# Tuning a minibinder against a CENP-V/GFA domain protein

An arginine on one strand of the target offers a binder several holds at once: a positive charge, a long side chain to rest against, and a backbone open to hydrogen bonding. The target is a CENP-V/GFA domain-containing protein from Betaproteobacteria, and the binder is a helical design of 70 residues. Every structure and outcome here comes from computer prediction, with no laboratory measurement behind it.

Target sequence: MSHKFEGGCAHIRTHSDHAPIDNHICHGAATQRVTGQASAQVAYFNHDELVVENIDLVERQPFDSEDPSNPLVFATCRTCNAPIMIGDKLGRIRGVIPALMGYDASFPSATYHANRGPAASGTAPDDGLPVHAGLRPDFVWPPEM

Starting binder: MELFDDEKLEAYIRRLVEEEGDEDARELLEAFLRLAESGPGWQGELIHYMKRKNPRAFEILMRFMRENPQ

Predicted starting complex, target first:
Amino acid sequence: MSHKFEGGCAHIRTHSDHAPIDNHICHGAATQRVTGQASAQVAYFNHDELVVENIDLVERQPFDSEDPSNPLVFATCRTCNAPIMIGDKLGRIRGVIPALMGYDASFPSATYHANRGPAASGTAPDDGLPVHAGLRPDFVWPPEM
Amino acid sequence: MELFDDEKLEAYIRRLVEEEGDEDARELLEAFLRLAESGPGWQGELIHYMKRKNPRAFEILMRFMRENPQ
Repeated sequence: MSHKFEGGCAHIRTHSDHAPIDNHICHGAATQRVTGQASAQVAYFNHDELVVENIDLVERQPFDSEDPSNPLVFATCRTCNAPIMIGDKLGRIRGVIPALMGYDASFPSATYHANRGPAASGTAPDDGLPVHAGLRPDFVWPPEM
Repeated sequence: MELFDDEKLEAYIRRLVEEEGDEDARELLEAFLRLAESGPGWQGELIHYMKRKNPRAFEILMRFMRENPQ
């Protein structure tokens, strides 16, 4: 068993043999802008647990175009513009938006809703999963690089 | 946050390539040039990339960073 989860594009492959350390449905504005959806699944791995082949062929931009202090980055393929991964300037995690980044239905399901604060408009989630204004309270960021 | 001085690192690597013919430095230079144009977070990705791909080049980079702290 070489790779449990695989994604990416024809030019840049991503893969992991590890479960994500965090796996949520993100309702944040940055995710909405990047995906064009009201919410999207976002999963984080420890940085070294998501392997990105040909990482030197990506383009990077801030994940949150409205908040330059947010250390997350959005990486796309230089060749075909496919979304590849969520990076972290602090080197703590690598992330994926599975539906956007080429992962199939075997990718583990989200376990909670993140970034849905008290000012959120629209219909509250009704799928039985916990809802938090940020990440889940027991999430611990991996060490910085 | 800047992990290293880009211009100083480039000069250091080029010196190793030109004066010593160091093939690991050549690989580091190629990765440096490609990643430096890729956008935010590229410095950290260069470190991780070299650690995985070419540990000898990674050691060149780490030596530079120890000798030239930010």

That arginine is target R60, contacted at first by binder S38, P40 and E45. Binder E45 also pairs with target R94, and binder R34 with target D56. All mutations are in the binder, and each round builds on the running best and is compared with it.

## Round 1: L35F and M65R

L35F with M65R is predicted to boost binding. In helix 2, the new phenylalanine lies against target D56 as the leucine did, perhaps offering a broader surface. Position 65, in helix 4, makes no stable target contact before or after. Neither can take sole credit, and both enter the running best.

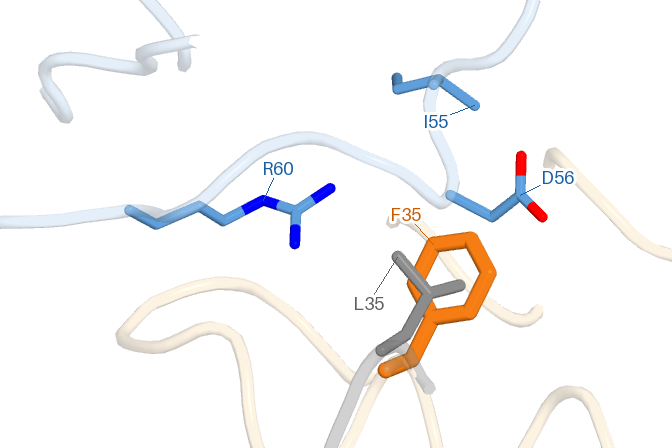
L35F near target I55, D56 and R60, with the old side chain gray, the new one orange and target residues blue. Dashes in these pictures mark polar contacts in a single prediction; the description keeps to bonds found in a majority of the models.

## Round 2: E45W and Y49P

With E45W and Y49P, predicted affinity is much lower, and the binder has no reliable placement. Tryptophan cannot reproduce E45's salt bridge to target R94, and may disrupt its hydrogen bond to target H47. Proline removes a ring that rests on target I55 and D56, and probably distorts helix 3.

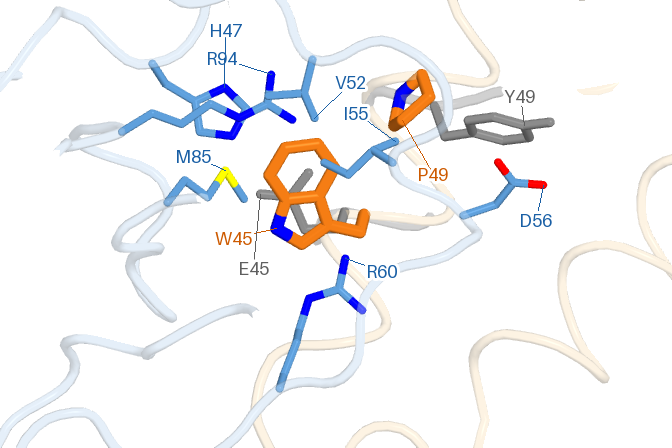
E45W and Y49P overlaid on the earlier pose, near target H47, I55, D56 and R94.

## Round 3: L3F, R34Y, F35L and Y49E

The predicted effect of L3F, R34Y, F35L and Y49E is strongly negative. F3 sits more fully against target M145, and L35 still meets target D56. However, Y34 trades the D56 salt bridge for packing and a backbone hydrogen bond to target R78, while E49 keeps only the contact with target I55. Removing a positive charge and adding a negative one near an aspartate plausibly explains the loss.

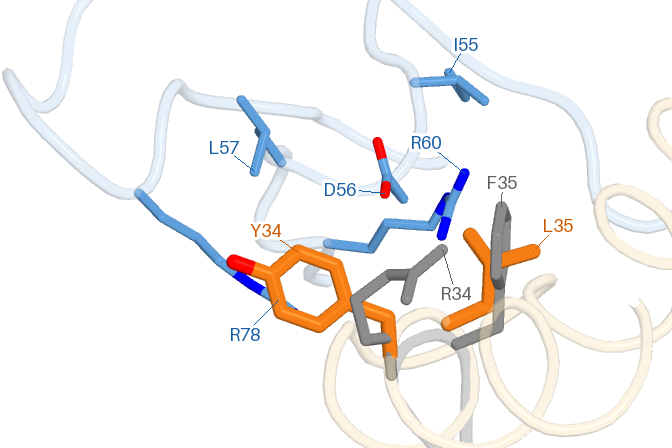
R34Y and F35L near target D56, L57 and R78.

## Round 4: L3Y and E45T

L3Y and E45T are predicted to diminish binding sharply, leaving the pose uncertain. L3 only grazes target M145, so suspicion falls on threonine 45, which is short and has no charge to offer target R94.

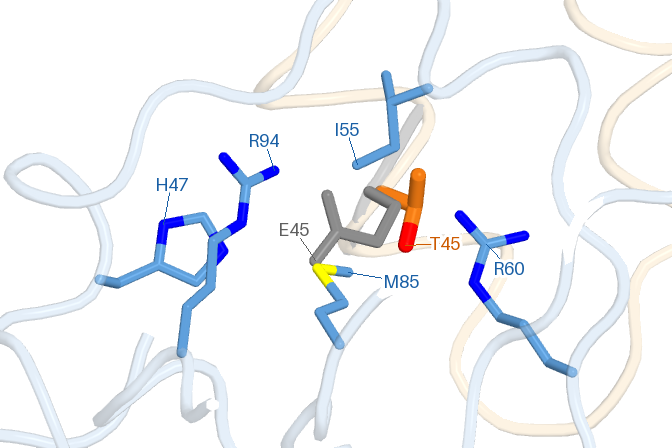
E45T overlaid on the earlier pose, near target H47, R60 and R94.

## Round 5: E45F and H48W

Predicted affinity falls steeply with E45F and H48W, and no dependable complex emerges. Phenylalanine removes the carboxylate that links target H47 and R94. Tryptophan may be too large where binder H48 fits against target H47 and M145.

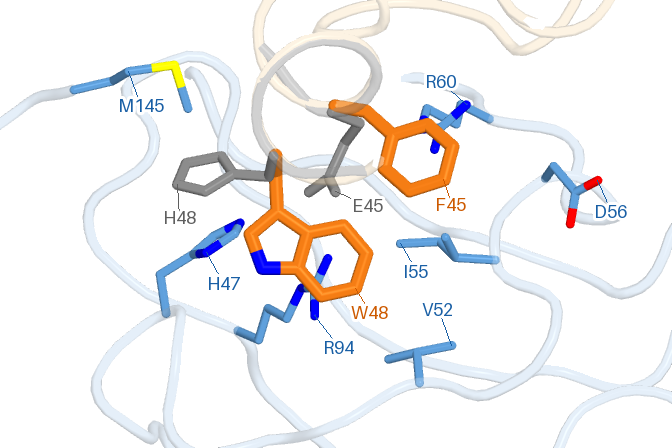
E45F and H48W overlaid on the earlier pose, near target H47, R94 and M145.

## Round 6: R34H and E45K

R34H with E45K has a large negative predicted effect. The binder's position becomes unclear, perhaps because both salt bridges are undermined: histidine is a shorter, mostly neutral partner for target D56, and lysine should repel target R94.

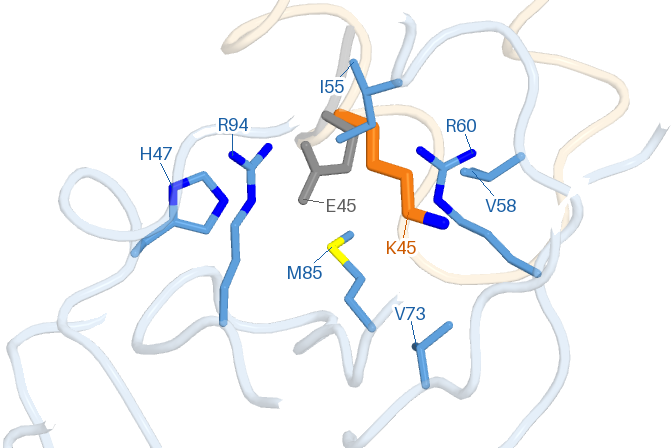
E45K overlaid on the earlier pose, near target H47, R60 and R94.

## Round 7: L3A, S38F, E45R and H48Y

Together, L3A, S38F, E45R and H48Y are predicted to diminish binding greatly, with no trustworthy pose. Phenylalanine cannot make S38's side-chain hydrogen bond to target R60, and R45 puts a positive charge near target R94. Alanine shrinks a marginal contact, while tyrosine adds bulk beside target H47. The blame cannot be apportioned.

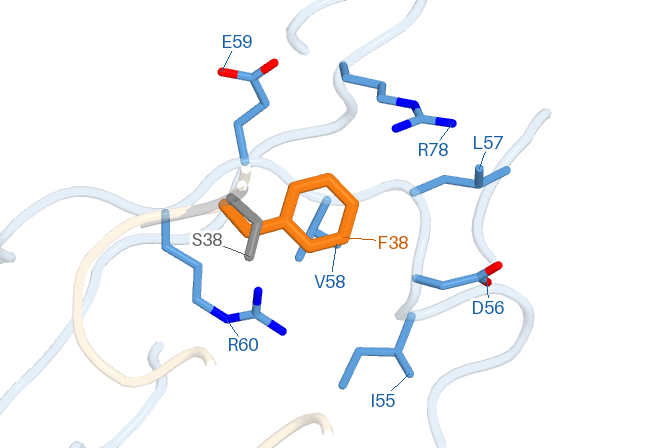
S38F overlaid on the earlier pose, near target E59, R60 and R78.

## Round 8: M1Q and W42G

Predicted affinity is higher with M1Q and W42G. M1 packs against target L90, whereas Q1 only brushes target S69 and K89, and binder L3 takes up the L90 contact. Position 42, in helix 3, skims target R60 with either residue. Binder F35 gains a backbone hydrogen bond to R60, and S38's side-chain bond moves from R60 to target R78. Shedding the tryptophan may let the binder settle differently, though neither mutation is tested alone. Both are carried forward.

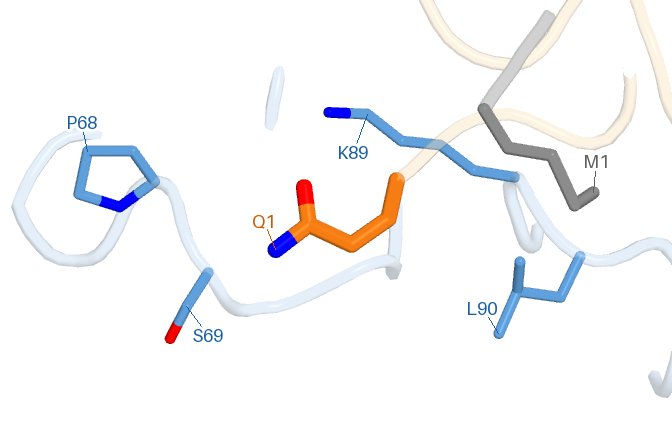
M1Q near target S69, K89 and L90.

## Round 9: E37A and I47V

E37A and I47V leave predicted affinity essentially unchanged. A37, in helix 2, makes faint contact with target E59, and valine meets target M145 as isoleucine does, suggesting that either branched side chain serves. Binder R52 gains a salt bridge to target D48 while F35 loses packing, so gains and losses may cancel. The running best stands.

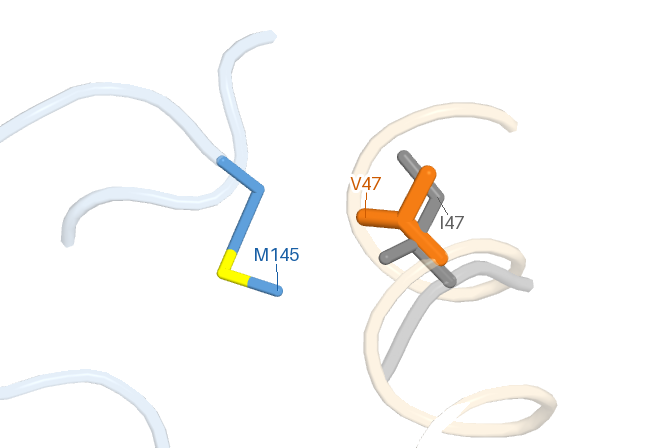
I47V beside target M145.

## Round 10: G39W and G42W

G39W and G42W lower predicted affinity a great deal. W39 reaches target P62 but loses the glycine's backbone hydrogen bond to target R60, and binder S38 loses its bonds to R60 and R78. The restored W42 hardly meets R60. Glycine 39 probably permits a loop shape that larger residues resist.

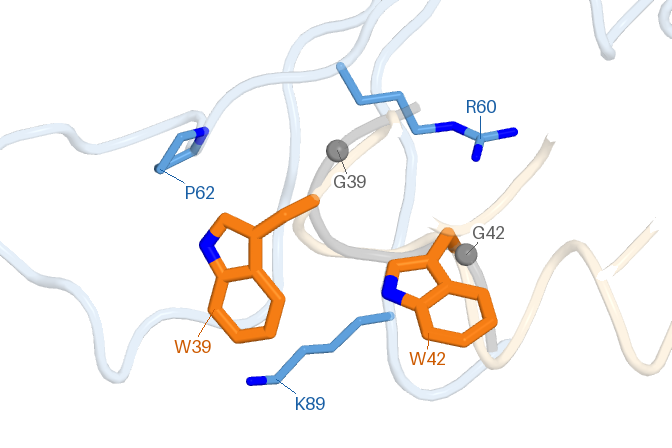
G39W and G42W near target R60, P62 and K89.

## Round 11: E45R and M62N

For E45R with M62N, the predicted effect is heavily negative and the pose is unresolved. Charge reversal opposite target R94 is the likely cause. M62 has no lasting target contact, although a polar replacement could disturb the binder's fold.

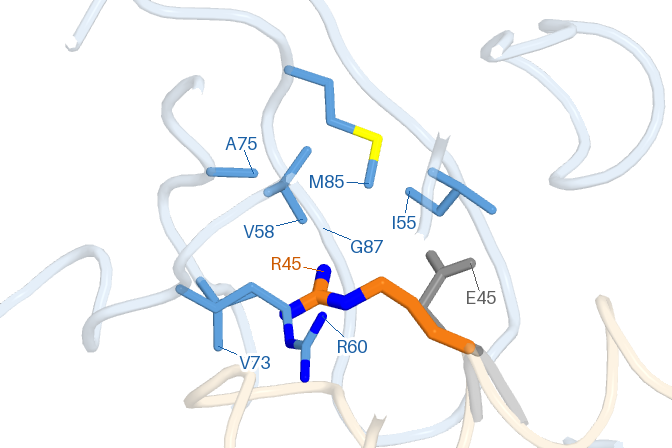
E45R overlaid on the earlier pose, near target I55, R60 and M85.

## Round 12: P40Q and H48T

P40Q and H48T are predicted to diminish binding severely, and the binder is not placed with confidence. P40 nestles against target R60, Q61, P62 and V73, and flexible glutamine may fail to hold that loop shape. Threonine is probably too short to replace H48, which here contacts target H47, D48 and M145.

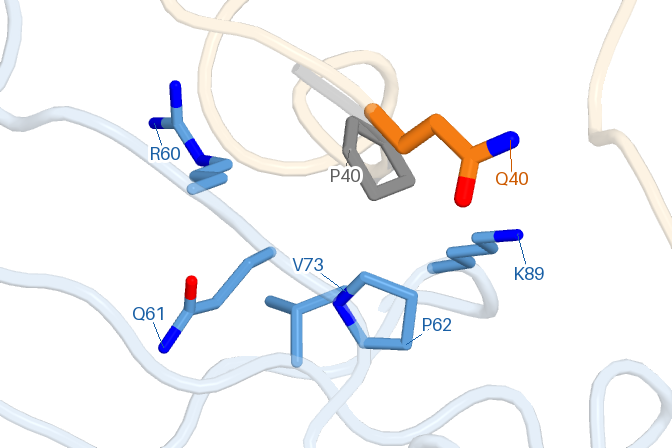
P40Q near target R60, Q61, P62 and V73.

## Round 13: L3F and G39E

With L3F and G39E, predicted affinity is far lower and the docking is uncertain. Phenylalanine might crowd target L90, where leucine rests. Glutamate could in principle pair with target R60, but any side chain at 39 may hinder the backbone's approach.

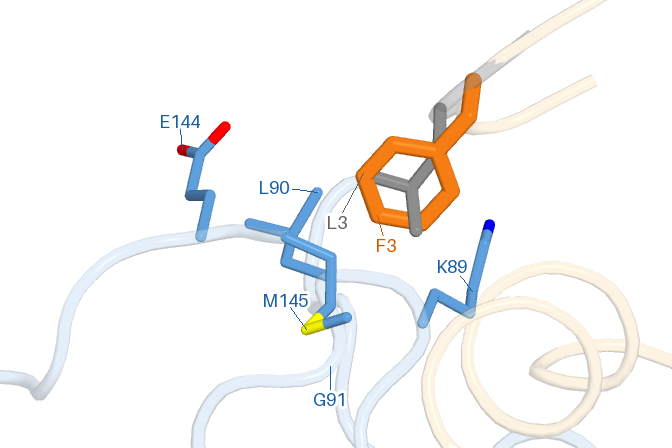
L3F near target L90, E144 and M145.

## Round 14: V17A, E37A, L46F and A57G

The predicted effect of V17A, E37A, L46F and A57G is positive. Only A37 reaches the target, lightly touching E59, and removing a negative charge there might help, although round 9 shows no net gain. Elsewhere, binder Q1 and G44 gain backbone hydrogen bonds to target K89, and E45 packs against target H47. Changes within the binder may reposition its helices. All four join the running best.

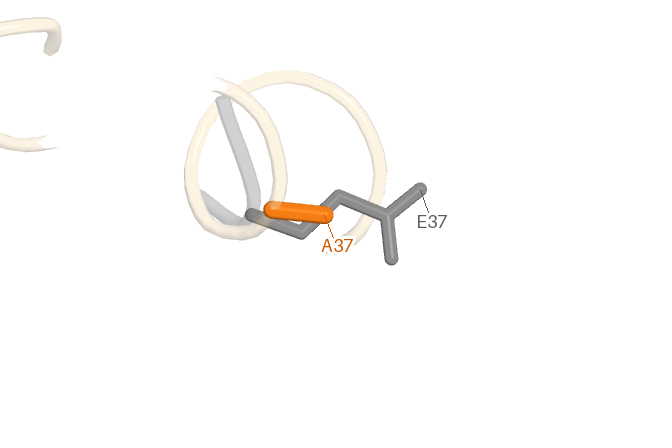
E37A, with no target residue close enough to be drawn.

## Round 15: F46L and F58Y

F46L with F58Y is predicted to diminish binding. Neither position holds a stable target contact, yet binder F35 loses its packing on target D56, and E45 on target M85. This suggests that the binder's internal packing supports the interface, though F46 is not tested in isolation.

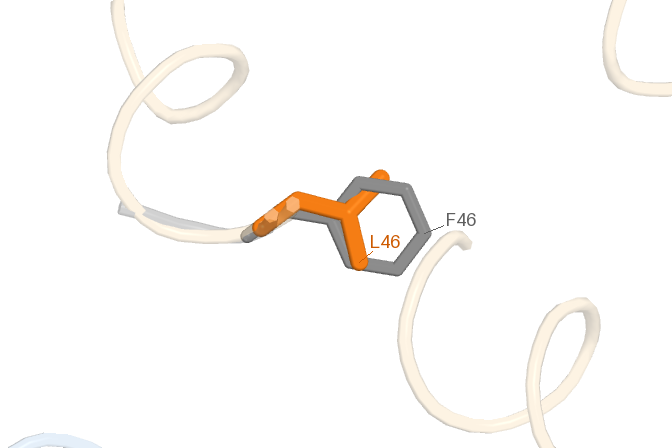
F46L, with no target residue near enough to appear.

## Round 16: R34V, G39E, Q43E and R65M

Predicted affinity drops sharply with R34V, G39E, Q43E and R65M, and no credible pose remains. Valine cannot pair with target D56, and methionine cannot supply the hydrogen bond R65 now gives target M145's backbone. The loop also loses its glycine. Placing E43 near target K89 evidently does not compensate.

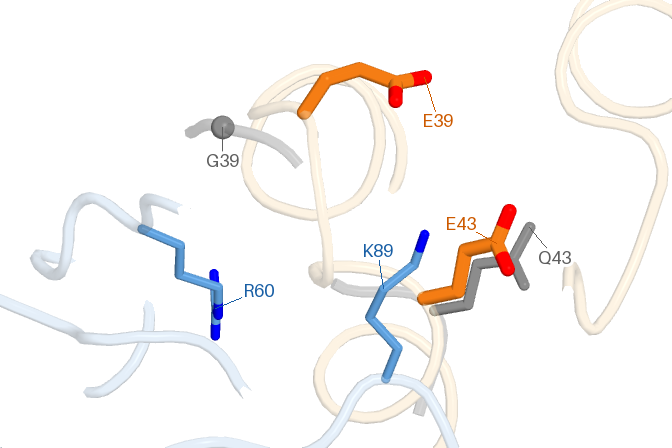
G39E and Q43E near target R60 and K89.

## Round 17: E45D and I47Y

E45D and I47Y have a strongly negative predicted effect. Aspartate keeps the bonds to target H47 and R94 and adds a salt bridge to target R60, while Y47 still rests on target M145. However, position 45 no longer packs on H47 or target M85, and binder F35 and G39 lose their backbone bonds to R60. The shorter acid or the larger ring may pull the binder out of register.

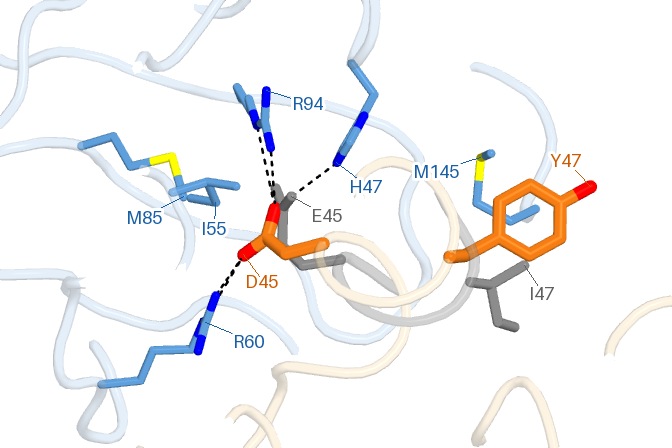
E45D and I47Y near target H47, R60, R94 and M145.

## Round 18: R34D and E45G

R34D with E45G is predicted to diminish binding drastically, without a settled pose. Aspartate should repel target D56, while glycine offers nothing to target R94 and may loosen helix 3.

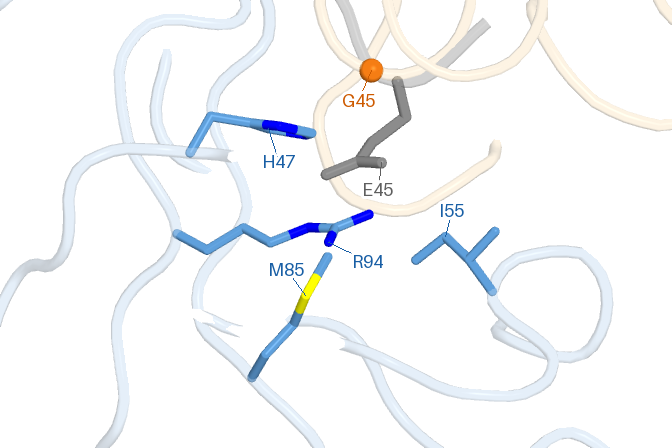
E45G overlaid on the earlier pose, near target H47, I55, M85 and R94.

## Round 19: S38K and E45M

Predicted affinity is much lower with S38K and E45M, and the binder's placement is doubtful. Lysine brings a positive charge toward target R60 and R78, where serine fits closely. Methionine roughly matches glutamate's length but lacks its charge, so packing alone seems insufficient.

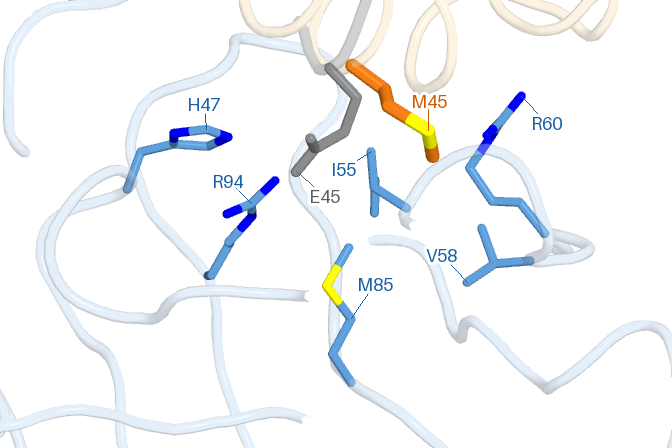
E45M overlaid on the earlier pose, near target H47, M85 and R94.

## The final design

The best design overall comes from round 14 and carries M1Q, V17A, L35F, E37A, W42G, L46F, A57G and M65R. Its predicted affinity is far higher than the starting binder's, and its interface is modelled with confidence.

Final binder: QELFDDEKLEAYIRRLAEEEGDEDARELLEAFLRFAASGPGGQGEFIHYMKRKNPRGFEILMRFRRENPQ

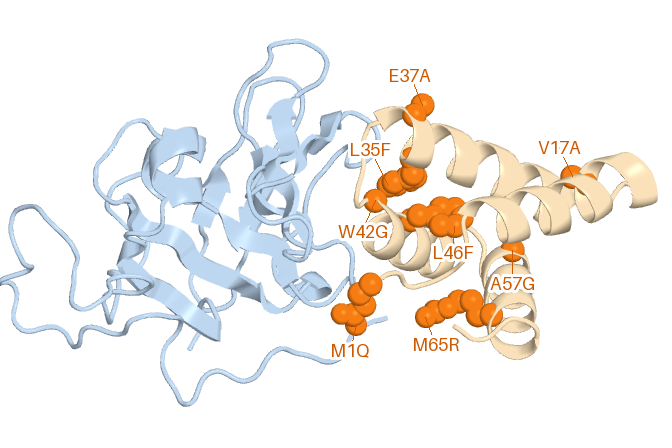
The final complex, with the target pale blue, the binder pale orange and side chains that differ from the start as orange spheres.

## What this target wants

The predictions favor glutamate at binder position 45, bonding to target H47 and R94 while packing against I55 and M85. Every variant replacing it fares far worse, even with aspartate, although each also carries another mutation. They likewise favor binder R34 opposite target D56, with aromatic F35 alongside.

Along target R60, the preferred arrangement is a compact binder turn of S38, G39 and P40 that bonds through its backbone. At the other edge, binder Q1 and G44 bond to target K89, and L3 covers target L90. Around target M145, the models favor isoleucine or valine at binder position 47, histidine at 48 and arginine at 65.

The predictions argue against positive or uncharged residues at 45, loss of the positive charge at 34, bulk in the turn, and proline in helix 3. They also favor keeping binder G42 and F46, whose possible benefits appear to be indirect.